The starting design is a nanobody (VHH) modelled against a DUF2147 domain-containing protein, where it sits across a patch of strands and loops, making contact through CDR1 and CDR2.

Target sequence: MWRNPKDNVRVEIKSCGASTCGVVVYASPKAQADARKSGYDTLIGQQLLREFEPIGNGAMRGKVFVPTLKVTLSGTAEFIDARTMRAKGCVLGKVLCKSQIWTRVDTVTAGTSRVSS

Starting nanobody: EVQLVESGGGLVQPGGSLRLSCAASGFSITSKDFIHWVRRAPGKGEELVARIFPLIGITYYADSVKGRFTISADISKNTAYLQMNSLRVEDTAVYYCARESGRGRPGRLDRDARHWGQGTLVTVSS

Structure prediction before any mutation:
């Protein structure tokens, strides 16, 4: 299970037919509410990462779906190590890109359960 | 030197099970490469059977083996495995383990696979 920096969305990365996908398995109440304002009934079960195929050196290329904007972007996922992934989405072909560091978490929220604050 | 050594082949009756091993040396299977199991039956071309990205544990299976075969990796032994259950006569083939850079599409062989083992024979016959 992989979380975004704000930990308001978590995805499971798995095989989907002949490609790799990332399926939402957790979304915060606010993230779900924002998606419903954009016309989505739920985020849970949505494929945010779609049609990902390996391109070498631990990287994959595919499509990223952004529910609040109702757009599908070109994207990449680079697995830096077993617990760290750099996800990148681009608009305008590949001209404007933003990247985020997603981190792997266990099904029990290990990263939050060990922090006293 | 990079090597891949397959083992665990043999003769088994239909419905039986075998576990193939692919022992890697000269590189870590937690590298950013994929490990493939490929098979070649007499008079037929090569078929991608299963694939694993051991770094994060993502797996792929050919439709012909889904639900019957399981690919896995044991990082501590630097070894990948193919568990073959409910074997059929049409599973008879030489099975190869291959290291791939991850440029291939699922379900297709990467012709640029960096290393191949020598193969292990699986015969399914009554």

Residues are numbered sequentially along each chain, not by an antibody scheme. The structures and the effects on binding are all computed, so treat them as plausible guesses rather than measurements.

In CDR1, the binder's Lys32 lies against the target's loop residues Asn57 and Gly58. Binder Phe34, along with Arg51 from CDR2, meets target Pro54. Further along CDR2, Phe53, Leu55 and Ile56 cover a surface made of target Trp2, Gly58, Phe79, Asp81 and Ala82. Binder Ile58, Thr59 and Tyr60 run alongside the target strands carrying Ile13, Ser15, Ser19 and Thr20. Each variant is made from the best design so far and compared with it.

If the binder's isoleucine 56 goes to arginine, the starting design is predicted to remain the better binder by far. Ile56 rests against target Trp2, Phe79 and Ala82, with a backbone hydrogen bond to target Arg104, whereas the variant cannot be placed reliably. A long, positive side chain is probably a poor fit for a greasy patch that already has an arginine beside it.

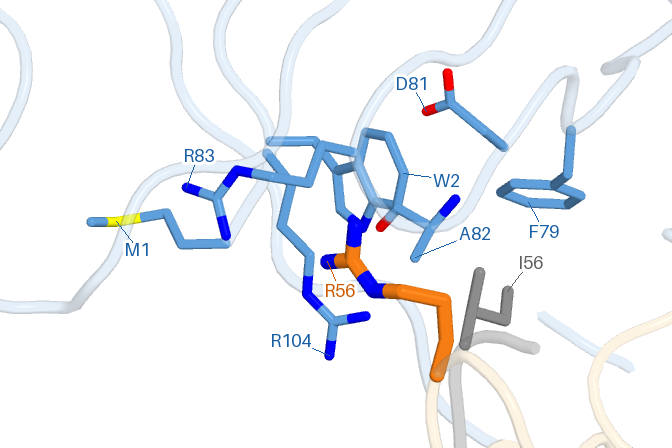
Isoleucine 56 to arginine, laid onto the earlier pose, with the old side chain in gray, the new one in orange and target residues including Trp2, Phe79 and Arg104 in blue. These views use one predicted model apiece and draw its polar contacts as dashes; the description keeps to bonds found in a majority of the models.

The model says that mutating isoleucine 56 to glutamate greatly weakens the interface. A negative charge might seem a good partner for target Arg104, but again no dependable pose emerges. Since both charges fail, the likely need here is nonpolar contact with the rings of target Trp2 and Phe79.

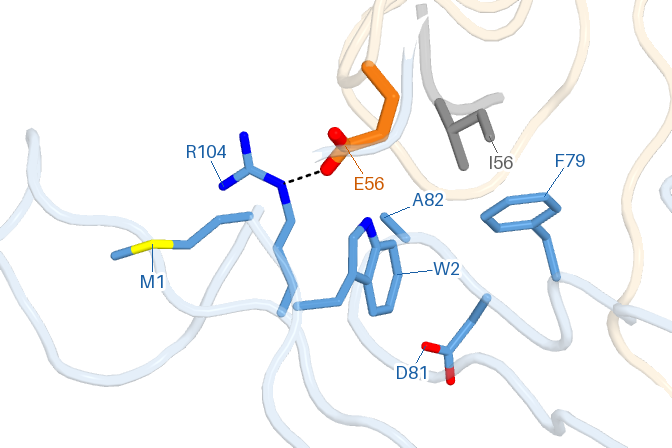
Isoleucine 56 to glutamate, near target Trp2, Phe79, Ala82 and Arg104.

The calculations indicate that lysine 32 to glutamate strongly disfavors complex formation. The lysine lies along target Asn57 and Gly58, and with glutamate the binding mode becomes uncertain. The mutation both shortens the side chain and reverses its charge, so this variant alone cannot tell us which matters.

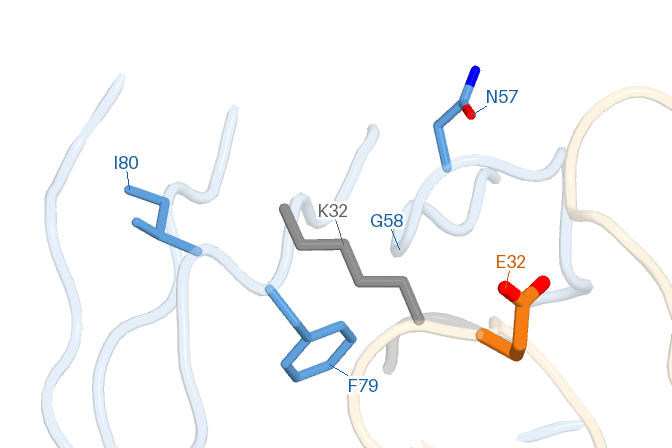
Lysine 32 to glutamate, beside target Asn57, Gly58, Phe79 and Ile80.

Swap lysine 32 to alanine and the nanobody ends up a weaker binder in the prediction, though the drop is smaller than with glutamate. Alanine removes most of the side chain that meets target Asn57 and Gly58, and there is no trustworthy pose to inspect. Losing the lysine appears costly even without an opposite charge in its place.

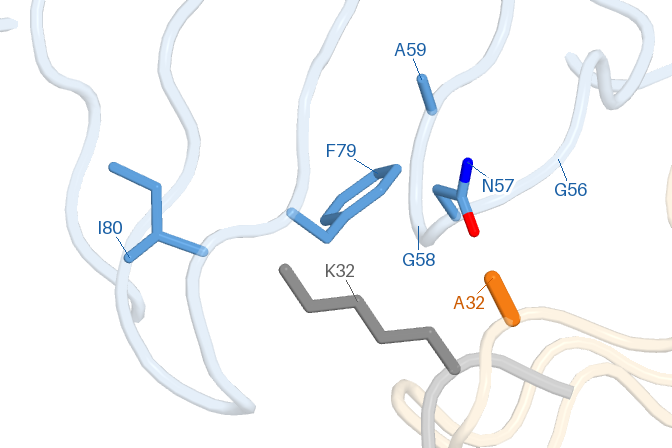
Lysine 32 to alanine, with target Gly56 through Ala59, Phe79 and Ile80.

With lysine 32 changed to asparagine, the starting design is expected to be much the better binder. The model again cannot settle on a placement against the target. Polarity alone does not seem to replace lysine's reach and charge, although the contacts do not explain why asparagine fares worse than alanine.

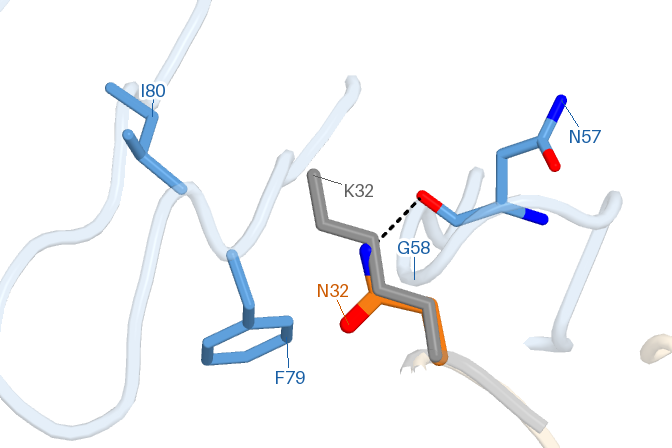
Lysine 32 to asparagine, near target Asn57, Gly58, Phe79 and Ile80.

According to the model, glutamate 100 to proline in CDR3 strengthens the interface. The glutamate has no consistent contact with the target, while the proline sits against target Pro54. The pose also shifts: binder Lys32 gains a hydrogen bond to the backbone of target Ile80, binder Arg51 gains one to the backbone of target Ala18, and binder Leu55 reaches target Phe79. A compact nonpolar ring plausibly suits this surface better than a carboxylate, and it may also restrain the base of CDR3. This becomes the best design so far, and Pro100 is carried forward.

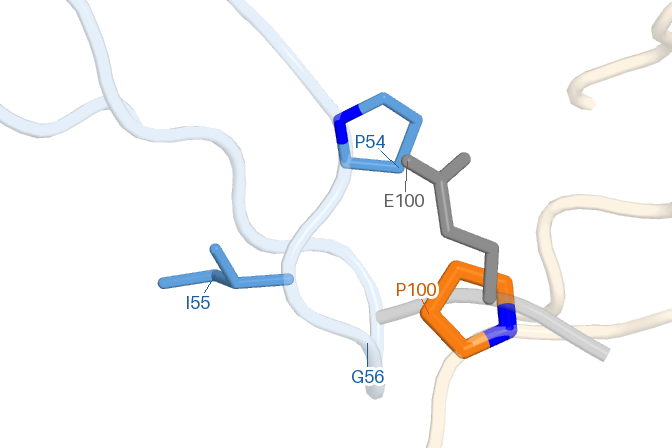
Glutamate 100 to proline, with the old binder laid onto the new pose beside target Pro54, Ile55 and Gly56.

Serine 31 to threonine is calculated to be about neutral toward complex formation. Neither side chain makes lasting contact with the target from this CDR1 position, so the extra methyl group presumably has nothing to engage. Ser31 stays.

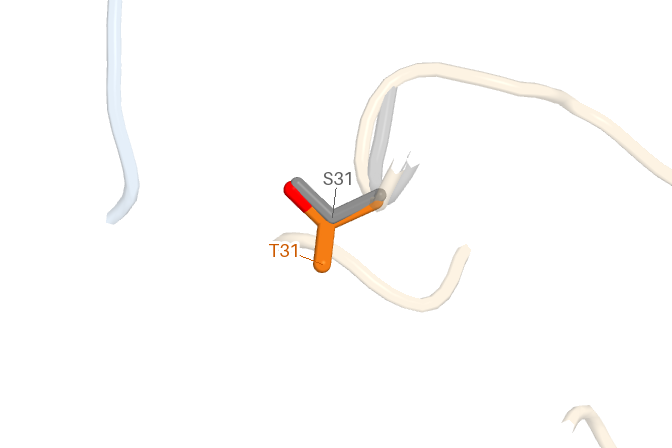
Serine 31 to threonine, with no target residue close enough to be drawn.

Change lysine 32 to threonine and you get a much weaker predicted binder. In the best design so far, Lys32 lies against target Asn57 and Gly58, pairs its backbone with that of Gly58, and hydrogen bonds to the backbone of target Ile80. Threonine holds none of these contacts. The pose shifts, and binder Pro100 comes away from target Pro54, which suggests that the lysine helps position more than its own loop.

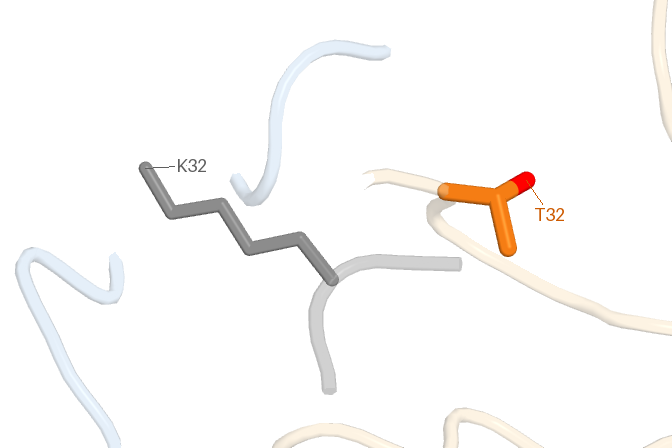
Lysine 32 to threonine, with the old binder laid onto the new pose and no target residue near enough to show.

If lysine 32 goes to methionine, the best design so far is predicted to stay far ahead. Methionine is long and flexible like lysine, yet it gives no convincing pose. It lacks the charged amino group that can donate a hydrogen bond to the backbone of target Ile80, so the position probably needs that tip as well as the length.

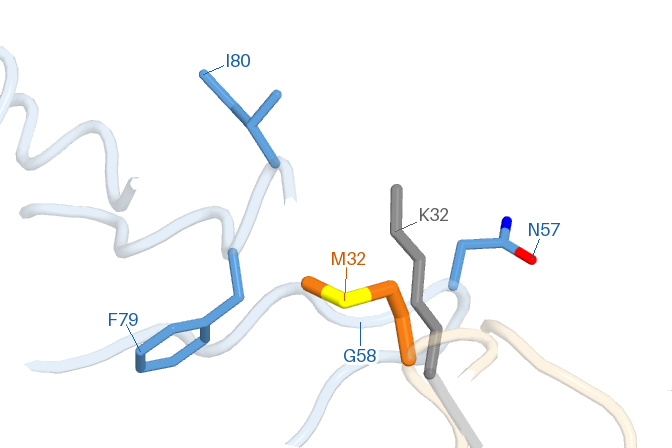
Lysine 32 to methionine, beside target Asn57, Gly58, Phe79 and Ile80.

The model has serine 101 to arginine weakening the interface severely. This CDR3 serine has no regular target partner, and the arginine only grazes target Gly56, while binder Tyr60 loses its contact with target Ser15. A bulky, charged residue next to Pro100 may disturb how the nanobody sits while offering almost nothing in return.

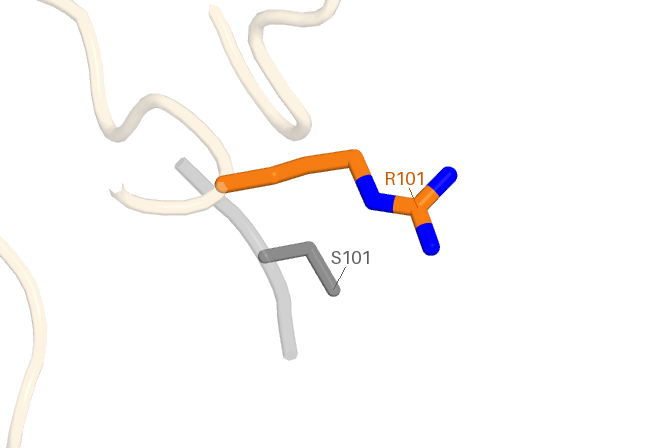
Serine 101 to arginine, with the old binder laid onto the new pose and no target residue within drawing range.

The calculations indicate that isoleucine 58 to leucine favors complex formation. In CDR2, the isoleucine touches only target Ile13, whereas leucine also reaches target Lys14 and Thr20. Elsewhere, binder Arg51 picks up contact with target Pro54, and binder Pro106 with target Glu53. The two side chains are isomers, so the gain probably comes from shape: branching farther from the backbone seems to fit these strands better. Leu58 joins Pro100 in the best design so far.

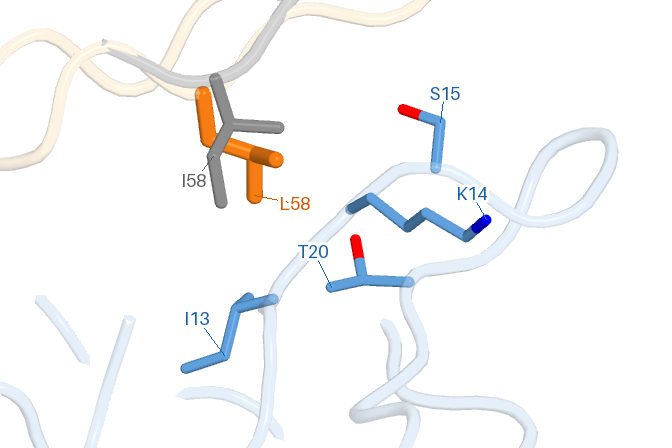
Isoleucine 58 to leucine, against target Ile13, Lys14, Ser15 and Thr20.

Mutate serine 101 to threonine and the nanobody is expected to bind much like the best design so far. In this background, either residue just brushes target Ile55. Taken with the arginine variant, that suggests the position accepts a small polar side chain but not a large charged one. Ser101 is kept.

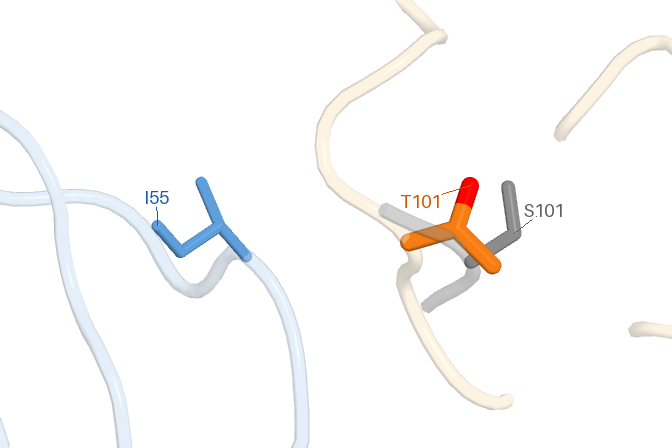
Serine 101 to threonine, next to target Ile55.

With threonine 59 mutated to glutamine, the variant is predicted to roughly match the best design so far. Both residues hydrogen bond to target Ser15 through their own backbone, which likely explains why the side chain matters little. Binder Arg51 loses its contact with target Pro54 at no apparent cost. The mutation is not carried forward.

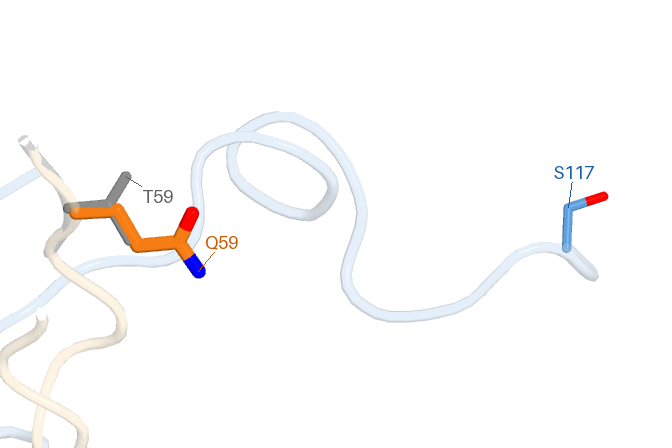
Threonine 59 to glutamine, shown with target Ser117.

The model says that arginine 114 to phenylalanine strengthens the interface. Neither residue has a persistent target contact from this spot late in CDR3, so the effect looks indirect. Binder Phe34 and Pro100 both gain contact with target Gly56, and binder His36 meets target Pro54, while binder Pro106 leaves target Glu53. The aromatic ring may change how CDR3 settles against the nanobody, though the contacts do not establish that. The best design so far now carries Phe114 along with Leu58 and Pro100.

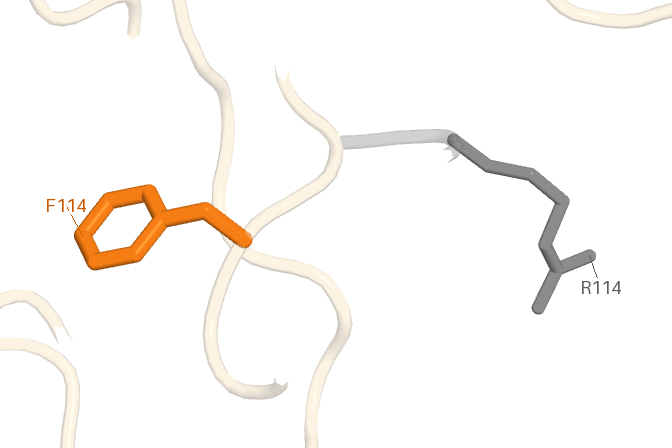
Arginine 114 to phenylalanine, with the old binder laid onto the new pose and no target residue close enough to appear.

In this new background, lysine 32 to threonine is calculated to strongly disfavor complex formation. Lys32 lies against target Asn57, Gly58 and Ile80 and hydrogen bonds to the backbones of the latter two, while threonine scarcely reaches Gly58. Binder Phe34 also loses target Gly56, Gly58 and Ala59. A new hydrogen bond from binder Asp33 to the backbone of target Gly56 does not compensate, so the design seems still to depend on the lysine.

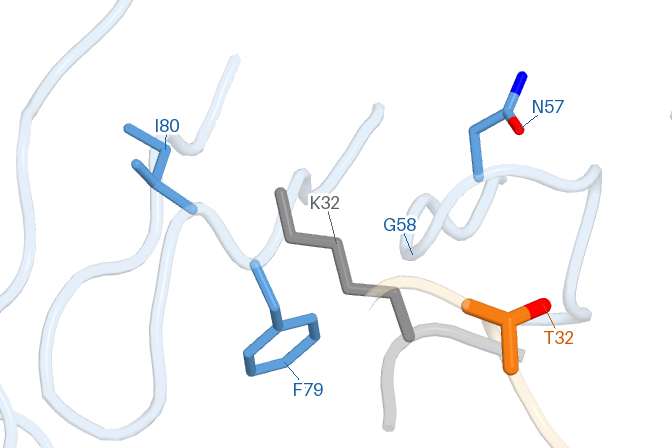
Lysine 32 to threonine, near target Asn57, Gly58, Phe79 and Ile80.

Swap phenylalanine 34 to methionine and the modelled binding gets weaker. The ring spans target Pro54, Gly56, Gly58, Ala59 and Met60, of which methionine keeps Pro54, Gly58 and Met60. Binder Arg51 also loses target Pro54, although binder Ile56 gains a backbone hydrogen bond to target Arg104 and binder Pro106 meets target Arg61. Glycines leave the target's backbone exposed, and a broad, flat ring probably covers it better than a thin, flexible chain.

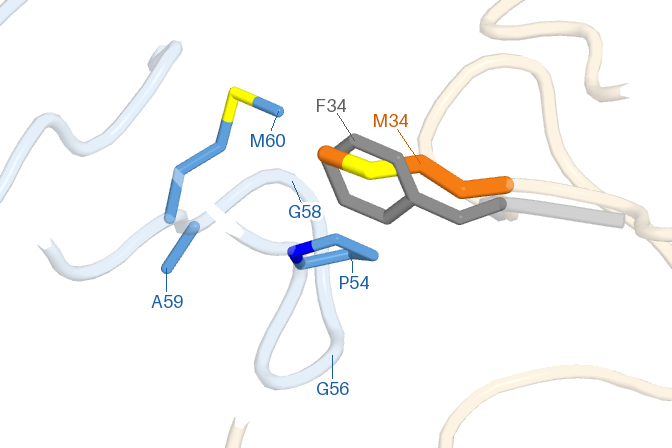
Phenylalanine 34 to methionine, against target Pro54, Gly56, Gly58, Ala59 and Met60.

If arginine 51 goes to histidine, the best design so far is expected to remain much the stronger binder. Arginine hydrogen bonds to the backbone of target Ala18 and leans on target Pro54, while histidine makes only glancing contact with Ala18. The losses spread, with binder Phe34, Tyr60 and Pro100 parting from target Gly56, Ser15 and Pro54, respectively. Histidine is likely too short to bridge these two parts of the site.

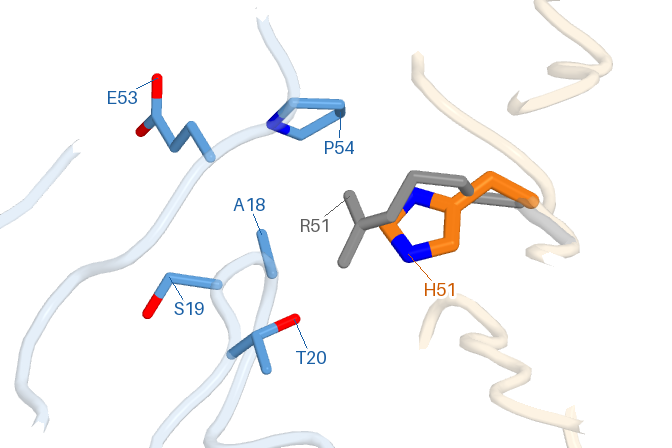
Arginine 51 to histidine, with target Ala18, Ser19, Thr20, Glu53 and Pro54.

In the model, phenylalanine 53 to tyrosine weakens the interface. Either ring sits against target Gly58 and Phe79, but with tyrosine, binder Lys32 loses its packing against target Asn57 and Ile80, and binder Phe34 loses target Gly56. Making room for the hydroxyl may nudge the neighbouring CDR1 out of place. Phe53 stays.

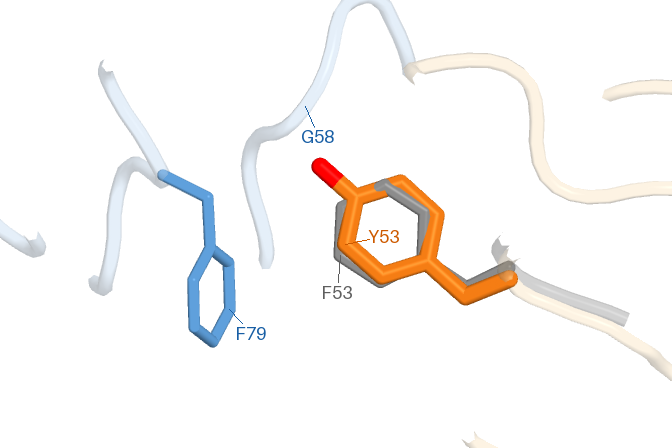
Phenylalanine 53 to tyrosine, beside target Gly58 and Phe79.

The best design overall combines isoleucine 58 to leucine, glutamate 100 to proline and arginine 114 to phenylalanine. It is predicted to bind far better than the start, and its interface is modelled with confidence.

Final nanobody: EVQLVESGGGLVQPGGSLRLSCAASGFSITSKDFIHWVRRAPGKGEELVARIFPLIGLTYYADSVKGRFTISADISKNTAYLQMNSLRVEDTAVYYCARPSGRGRPGRLDRDAFHWGQGTLVTVSS

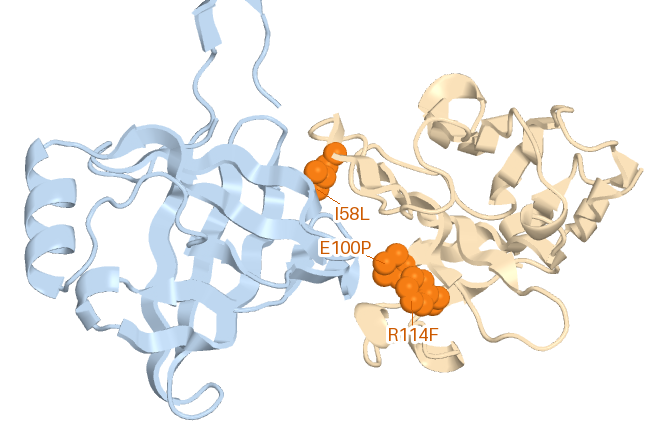
The whole final complex, with the target in pale blue, the binder in pale orange and the side chains that differ from the start as orange spheres.

For this target, the predictions favor long, positively charged hydrogen bond donors at binder positions 32 and 51: lysine reaching the backbone of target Ile80, and arginine reaching that of target Ala18. Around them, they favor closely fitted nonpolar side chains. Binder Phe34 and Pro100, joined by His36 and Pro106, cover the target stretch from Pro54 to Met60, while binder Phe53, Leu55 and Ile56 gather around target Phe79. Leucine at binder position 58 suits the target strands at Ile13 and Thr20, and phenylalanine at 114 appears to help from outside the interface.

Binder positions 31, 59 and 101 tolerate the uncharged polar replacements tried, with no predicted gain. What the predictions argue against is replacing the binder's Lys32, shortening Arg51, putting a charge at 56 or a bulky charged residue at 101, giving up the ring at 34, or adding a hydroxyl to the ring at 53.